A threonine on a helix of the target, a phosphotyrosine protein phosphatase from Flavobacteriia, was the most distinctive residue of this site: small as it is, it lay cupped by aromatic and polar side chains of an antibody Fv. None of the antibodies described here was made or assayed, so every structure and every effect on binding is a prediction.

Target sequence: MMSYNYLFICSANKDRSKTAEDYFSTQYPNLNFESAGTNKVICDQLGTNYITLKKIENAYKIFVMENKHRDAIQKTFGYQHYNKIIVLNIKDVYQYGSKDLIDVLEKNVQIDY

Starting Fv: VH: QVQLVQSGAEVKKPGSSVKVSCKASGGDSNIHFVSWVRQAPGQGLEWMGWINSLFGKTNYAQKFQGRVIITADESSNTAYMELNSLKSEDTAVYYCAKPDRYGPSFLVPSSPNGKIIWGQGTMVTVSS VL: DIVLTQTPLSLPVSLGDQASISCRSSQSLLDSNGNRRLHWYLQKPGQSPKLLIYKLSNRASGVPDRFSGSGSGTDFTLKISRVEAEDLGVYFCSQNVNSGSVTFGAGTKLELK

Modelled complex:
Amino acid sequence: MMSYNYLFICSANKDRSKTAEDYFSTQYPNLNFESAGTNKVICDQLGTNYITLKKIENAYKIFVMENKHRDAIQKTFGYQHYNKIIVLNIKDVYQYGSKDLIDVLEKNVQIDY
Amino acid sequence: QVQLVQSGAEVKKPGSSVKVSCKASGGDSNIHFVSWVRQAPGQGLEWMGWINSLFGKTNYAQKFQGRVIITADESSNTAYMELNSLKSEDTAVYYCAKPDRYGPSFLVPSSPNGKIIWGQGTMVTVSS
Amino acid sequence: DIVLTQTPLSLPVSLGDQASISCRSSQSLLDSNGNRRLHWYLQKPGQSPKLLIYKLSNRASGVPDRFSGSGSGTDFTLKISRVEAEDLGVYFCSQNVNSGSVTFGAGTKLELK
């Protein structure tokens, strides 16, 4: 049976990607969602998740908030995952859990189940 | 640093209801994601349900569906668990638990260095 | 529902002994990310449960390295390399392979001979 694992990526794993993980985990409790950041220094400072090869390889789809996040994945892990990376174009202007952020996530994220 | 403080022990009659409170304080405390677990005397742990008040969702264990109501009041930073139609087998210590920062309350951390904070427990005795 | 069966229910030890506690799941605990969602808690008398091990083998913050978790298939083991007095209490395994629900084993009491 196909397992759907979704990975959300921003820089710090503080607001955008963490909100996405927590929101969609709540909406689809039988599916699996993870999130991570592309900036190791900030993730270490905040105690958030930094991207790993395991997370990238295991993901069915990788939703990145901006092009720079896709570029960071490709710089760190190569280009073999390009076809499962989807750029959402969600700017770094939202707080964790805000209604406006939830609205843009719902509009732009497609969950297959 | 983050603490969960629960309301005091209660003695209840069968058929009544109990509402246990769980107040978060300290650190970057919030009440967005809270799970409730109970333990009858000399017995194991039993998950009752969780609330995600940030996104307006609850999930209850099937055993408690229809009898339990989990709520949160963000203005007082307090979660509540109400158990209705009490029976003697509901005699237990009731715990609240939350992650220190993020994630649904699945009783495990979702980030490095994440912690699960537990309340001190509330003894509810149901006796005729 | 996923049933977790712990053995033994009581494990008498002497201080300094190695201890091994088993947990068997009625079904797979493997999530879509390849993590086994099996966790271990210790509850000392009069205290709230405390997380020891999460996702099979990861020690929670502040947990000594004498605790280790492992597993194969649906069979899982918690090992304590040298039991200390502070390790006495009841050990519970738990699972959350579907992120919406949690179940616990019945517990294993680690106690002095």

Residues are numbered sequentially along each chain, without an antibody numbering scheme. Binder residues are labelled heavy or light.

The threonine was target Thr26, surrounded in CDR-H2 by heavy Trp50, Asn52, Phe55 and Lys57. CDR-H3 ran across target Lys18, Asp22 and the loop from Leu46 to Asn49. CDR-L1 reached the strands carrying target Asn5, Asn32 and Glu34, while CDR-L3 paired its backbone with target Pro29. Each trial altered the parent sequence, meaning the best design up to that point, and was compared with it.

## Trial 1: heavy position 102

Heavy p.Tyr102Phe was level with the parent sequence by the score. In CDR-H3, the tyrosine had rested against target Lys18 and Tyr96, whereas phenylalanine kept only Tyr96. Heavy Pro112 also lost its contact with target Thr48. The change removed just a hydroxyl, which had formed no hydrogen bond to the target and was apparently dispensable. Tyrosine stayed.

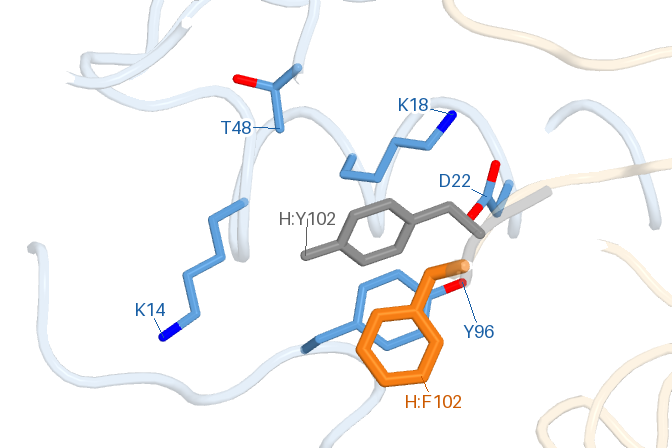
Heavy p.Tyr102Phe near target Lys18, Asp22 and Tyr96, with the old side chain in gray, the new one in orange and target residues in blue. Only one of the repeated predictions is pictured each time, with dashes for its possible hydrogen bonds; the text goes by what most predictions agree on, which may be fewer bonds.

## Trial 2: light position 31

With light p.Asp31Gly, the Fv was expected to be a much stronger binder. This CDR-L1 position hardly met the target in either form: aspartate grazed target Asn32, and glycine grazed target Met2. The new interaction lay further along the loop, where light Arg36 formed a salt bridge with target Glu34.

Glycine carries no charge and allows backbone angles that other residues resist. The change may therefore have let the loop settle differently, or removed an acid from the neighbourhood of the acidic target Glu34. The contacts did not distinguish these explanations. This design became the parent sequence.

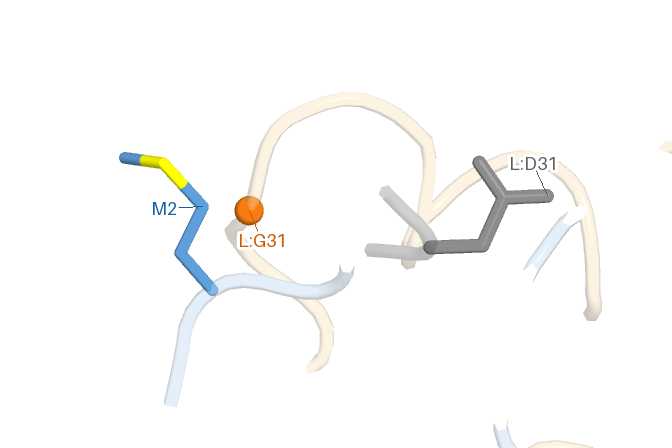
Light p.Asp31Gly beside target Met2, with the old binder laid onto the new pose.

## Trial 3: heavy position 57

Heavy p.Lys57Leu was far inferior by the score. The CDR-H2 lysine had lain against target Thr26, but with leucine the complex could not be modelled with confidence, leaving no new contacts to interpret. Lysine offers a slender hydrocarbon stem for packing and a charged tip that can stay in water. Leucine is branched and wholly nonpolar, so either its shape or the missing charge may have been responsible. The change was dropped.

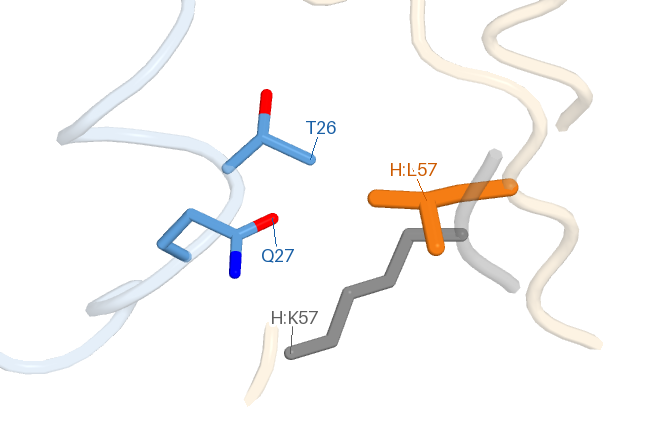
Heavy p.Lys57Leu beside target Thr26 and Gln27.

## Trial 4: heavy position 111

Heavy p.Ser111Tyr gave a design expected to be a stronger binder. In the parent sequence, this CDR-H3 serine only brushed target Lys18, Gly47 and Asn49. Tyrosine packed against target Lys18 and Thr48, while heavy Tyr102 gave up its own contact with Lys18. A flat ring can lie along the methylene groups of a lysine, and tyrosine plausibly filled space that serine could not while keeping a polar tip. The new parent sequence carried both light Gly31 and heavy Tyr111.

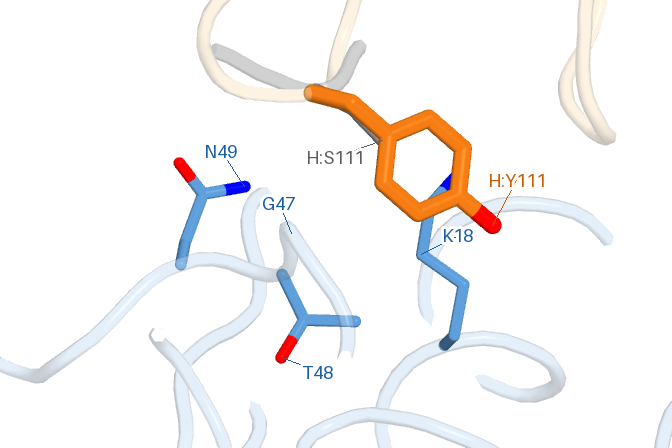
Heavy p.Ser111Tyr among target Lys18, Gly47, Thr48 and Asn49.

## Trial 5: heavy position 106

A weaker binder was expected from heavy p.Phe106Tyr. The CDR-H3 phenylalanine had sat against target Ser25, which tyrosine scarcely reached. Heavy Tyr111 gained a hydrogen bond to the backbone of target Asn13, but losses spread across both chains: heavy Trp50 left target Thr26, light Arg36 lost its salt bridge, and light Gly100 lost its backbone bond to target Pro29. The added hydroxyl may have lacked room and shifted the whole Fv slightly. Phenylalanine was retained.

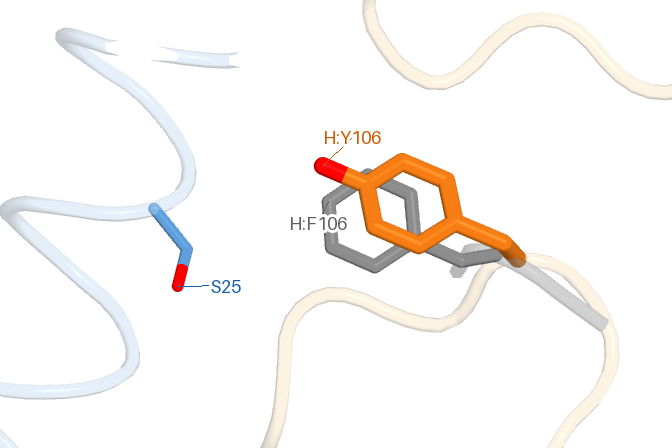
Heavy p.Phe106Tyr beside target Ser25.

## Trial 6: heavy position 112

By the score, heavy p.Pro112Phe was inferior to the parent sequence. Proline had fitted against target Thr48 and Asn49. Phenylalanine made a backbone hydrogen bond to Asn49 but lost that packing, and the light Arg36 salt bridge disappeared too. Proline restricts the backbone as well as supplying a compact nonpolar surface, so the larger ring probably replaced neither role in CDR-H3. The change was not kept.

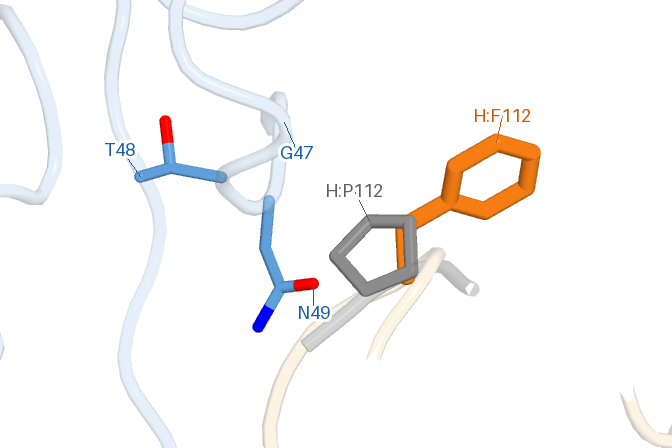
Heavy p.Pro112Phe at the target loop of Gly47, Thr48 and Asn49.

## Trial 7: light position 36

Light p.Arg36Asn was expected to bind about as well as the parent sequence. The salt bridge to target Glu34 vanished, and asparagine found no lasting partner. Its CDR-L1 neighbours gained contacts, however: light Ser32 packed against target Ser3 and hydrogen-bonded to target Asn32, while light Asn33 hydrogen-bonded to Glu34.

These gains may have offset the loss, and exposed salt bridges often contribute little because both charges are already well hydrated. The bridge alone was thus unlikely to explain the benefit of light Gly31. Arginine remained in the parent sequence.

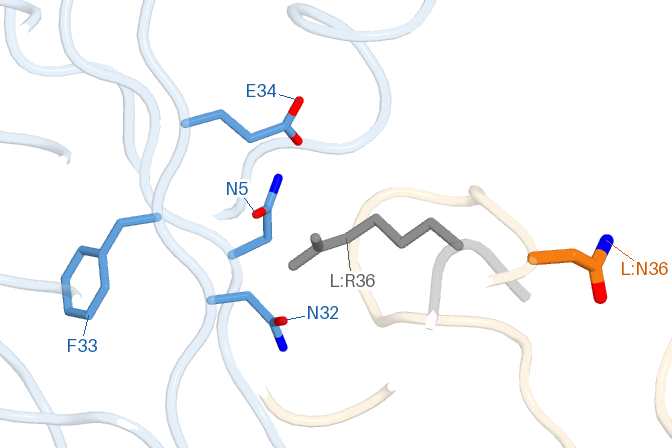
Light p.Arg36Asn facing target Asn5, Asn32 and Glu34.

## Trial 8: heavy position 111

The design with heavy p.Tyr111Phe was expected to be a weaker binder. Phenylalanine packed against target Lys18 and Thr48, as tyrosine had. Elsewhere the light Arg36 salt bridge broke, although heavy Tyr102 regained target Lys18 and light Ser32 and Asn33 formed hydrogen bonds with target Ser3 and Asn58, respectively.

The contacts did not readily explain the result, since the tyrosine hydroxyl had no hydrogen bond to the target in the parent sequence. A polar tip may simply have suited these polar surroundings better. Tyrosine was kept.

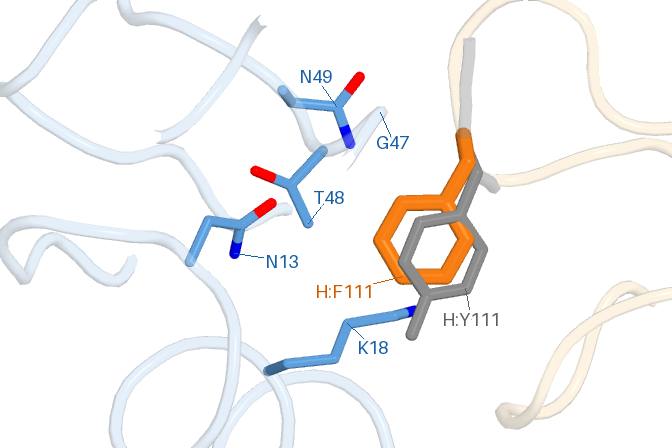
Heavy p.Tyr111Phe near target Asn13, Lys18 and Thr48.

## Trial 9: light position 99

Light p.Ser99Tyr proved inferior by the score. The CDR-L3 serine had bonded backbone to backbone with target Pro29 and used its hydroxyl to reach the backbone of target Leu31. Tyrosine preserved only the Pro29 bond, and a new hydrogen bond from light Asn33 to target Glu34 evidently did not compensate. Both side chains have a hydroxyl, but tyrosine probably held it too far out to serve the same partner. Serine stayed.

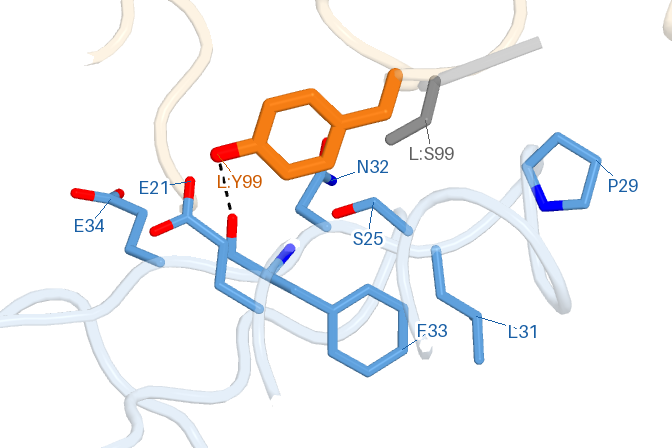
Light p.Ser99Tyr near target Pro29, Leu31 and Asn32.

## Trial 10: light position 98

The score did not separate light p.Asn98Val from the parent sequence. Asparagine and valine both merely skimmed target Pro29 and Asn30. Exchanging a polar amide for a branched hydrocarbon presumably mattered little because this CDR-L3 side chain, unlike its neighbour, was hardly engaged. The change was not carried forward.

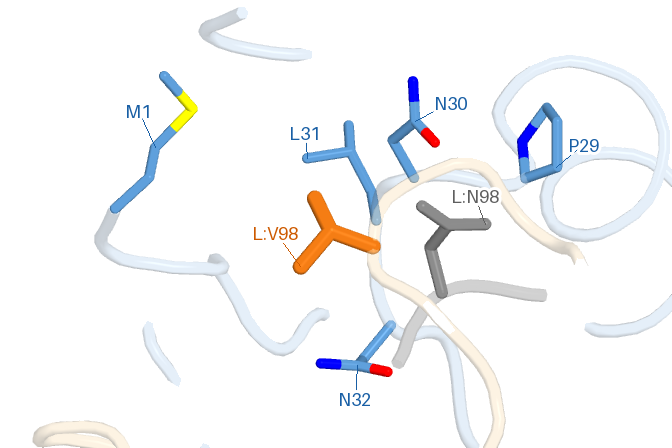
Light p.Asn98Val near target Pro29 and Asn30.

## Trial 11: heavy position 103

Heavy p.Gly103Arg was expected to be a far weaker binder. Glycine had made only glancing contact with target Asp22 and Tyr96, and the arginine design yielded no reliable binding arrangement. A positive charge near an aspartate can look attractive, but the side chain needs space. This part of CDR-H3 may have had none, or may have required a backbone conformation that glycine adopts more easily. Glycine was retained.

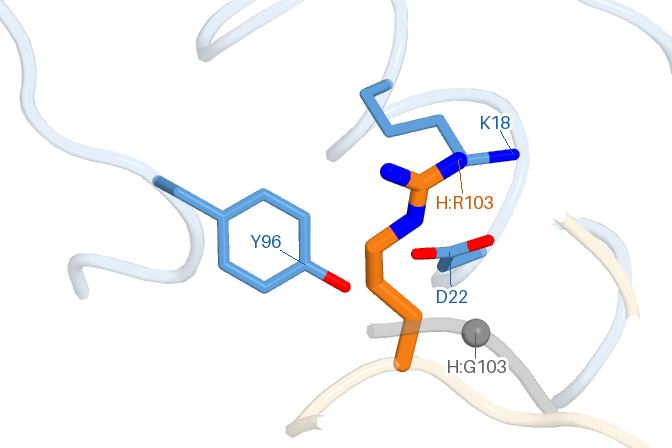
Heavy p.Gly103Arg near target Lys18, Asp22 and Tyr96.

## Trial 12: heavy position 111

With heavy p.Tyr111Arg, the design was inferior by the score. Tyrosine's packing on target Lys18 and Thr48 gave way to faint contacts with Asn13, Lys14, Lys18 and the loop from Gly47 to Asn49. Heavy Arg101 also lost its hydrogen bond to the backbone of target Leu46. A flexible, positive side chain was probably a poor match for a patch that already held lysines. The parent sequence was unchanged.

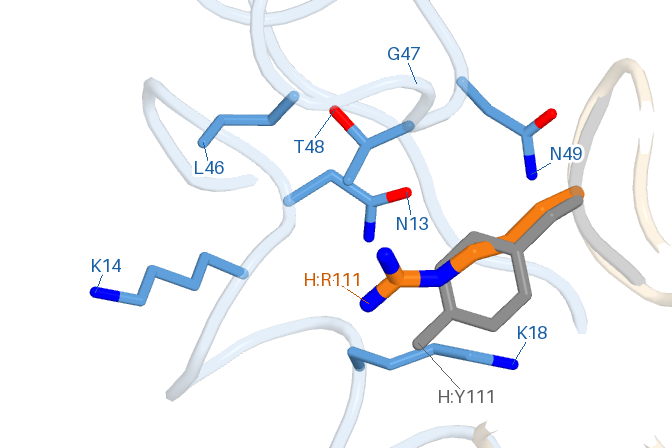
Heavy p.Tyr111Arg near target Lys14, Lys18 and Thr48.

## Trial 13: heavy position 101

Heavy p.Arg101Lys produced what was expected to be a weaker binder. The CDR-H3 arginine had hydrogen-bonded to the backbone of target Leu46 and Gly47, whereas lysine only approached them loosely. Since the charge was conserved, geometry was the likely difference: the broad guanidinium group can reach neighbouring carbonyls together more easily than lysine's shorter side chain. Arginine stayed.

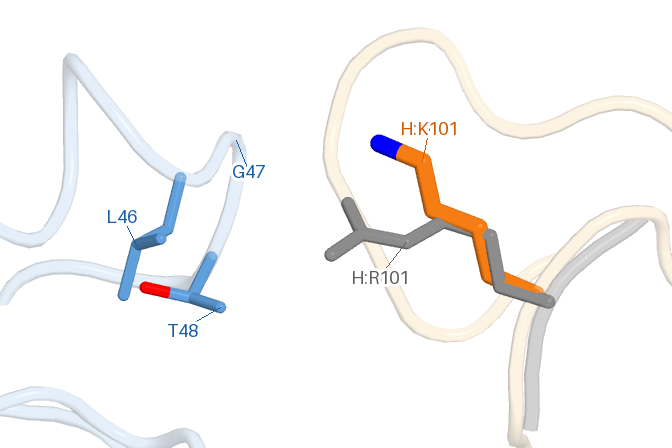
Heavy p.Arg101Lys beside target Leu46, Gly47 and Thr48.

## Trial 14: heavy position 111

Heavy p.Tyr111Ala was inferior to the parent sequence by the score. Alanine just grazed target Gly47, abandoning the packing on Lys18 and Thr48. Heavy Tyr102 again met Lys18, and heavy Ser110 bonded to it through its backbone instead of its side chain. The light Arg36 salt bridge and the bond from light Gly100 to target Pro29 were lost. A methyl group was apparently too small for this space, and the change was discarded.

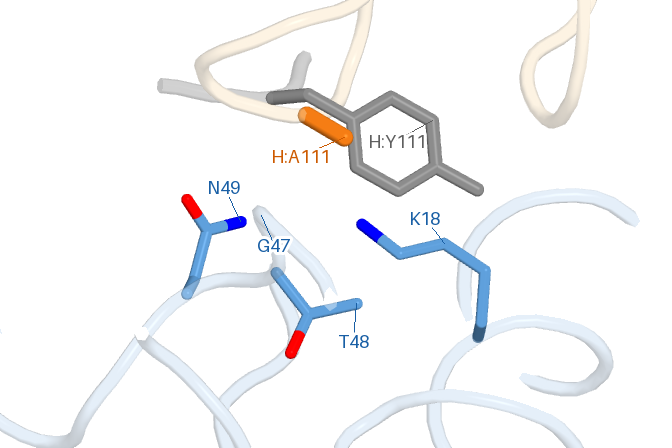
Heavy p.Tyr111Ala among target Lys18, Gly47, Thr48 and Asn49.

## The final design and its interface

The best design came from trial 4 and combined light p.Asp31Gly + heavy p.Ser111Tyr. It was expected to be a much stronger binder than the starting Fv, and its interface was modelled with confidence.

Final Fv: VH: QVQLVQSGAEVKKPGSSVKVSCKASGGDSNIHFVSWVRQAPGQGLEWMGWINSLFGKTNYAQKFQGRVIITADESSNTAYMELNSLKSEDTAVYYCAKPDRYGPSFLVPSYPNGKIIWGQGTMVTVSS VL: DIVLTQTPLSLPVSLGDQASISCRSSQSLLGSNGNRRLHWYLQKPGQSPKLLIYKLSNRASGVPDRFSGSGSGTDFTLKISRVEAEDLGVYFCSQNVNSGSVTFGAGTKLELK

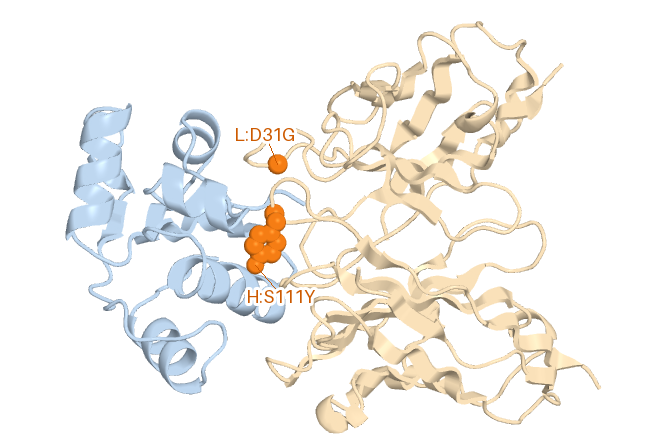
The whole final complex, with the target in pale blue, the binder in pale orange and the side chains that differ from the start as orange spheres.

In CDR-H3, the predictions favored tyrosine at heavy 111 against target Lys18 and Thr48, over serine, alanine, phenylalanine or arginine. They also favored arginine at heavy 101 for the backbone of target Leu46 and Gly47, glycine at heavy 103, phenylalanine at heavy 106 against target Ser25, and proline at heavy 112. Around target Thr26, they preferred lysine to leucine at heavy 57; heavy Trp50, Asn52 and Phe55 also held that patch but were never varied.

On the light chain, the predictions favored glycine over aspartate at 31 and a short hydroxyl side chain at 99 for the backbone of target Leu31. Light 36, light 98 and heavy 102 each tolerated the one alternative tried. Above all, the predictions argued against replacing heavy Gly103 with a bulky residue, making heavy 57 nonpolar, or assuming that similar side chains were interchangeable at heavy 101, 106 and 111.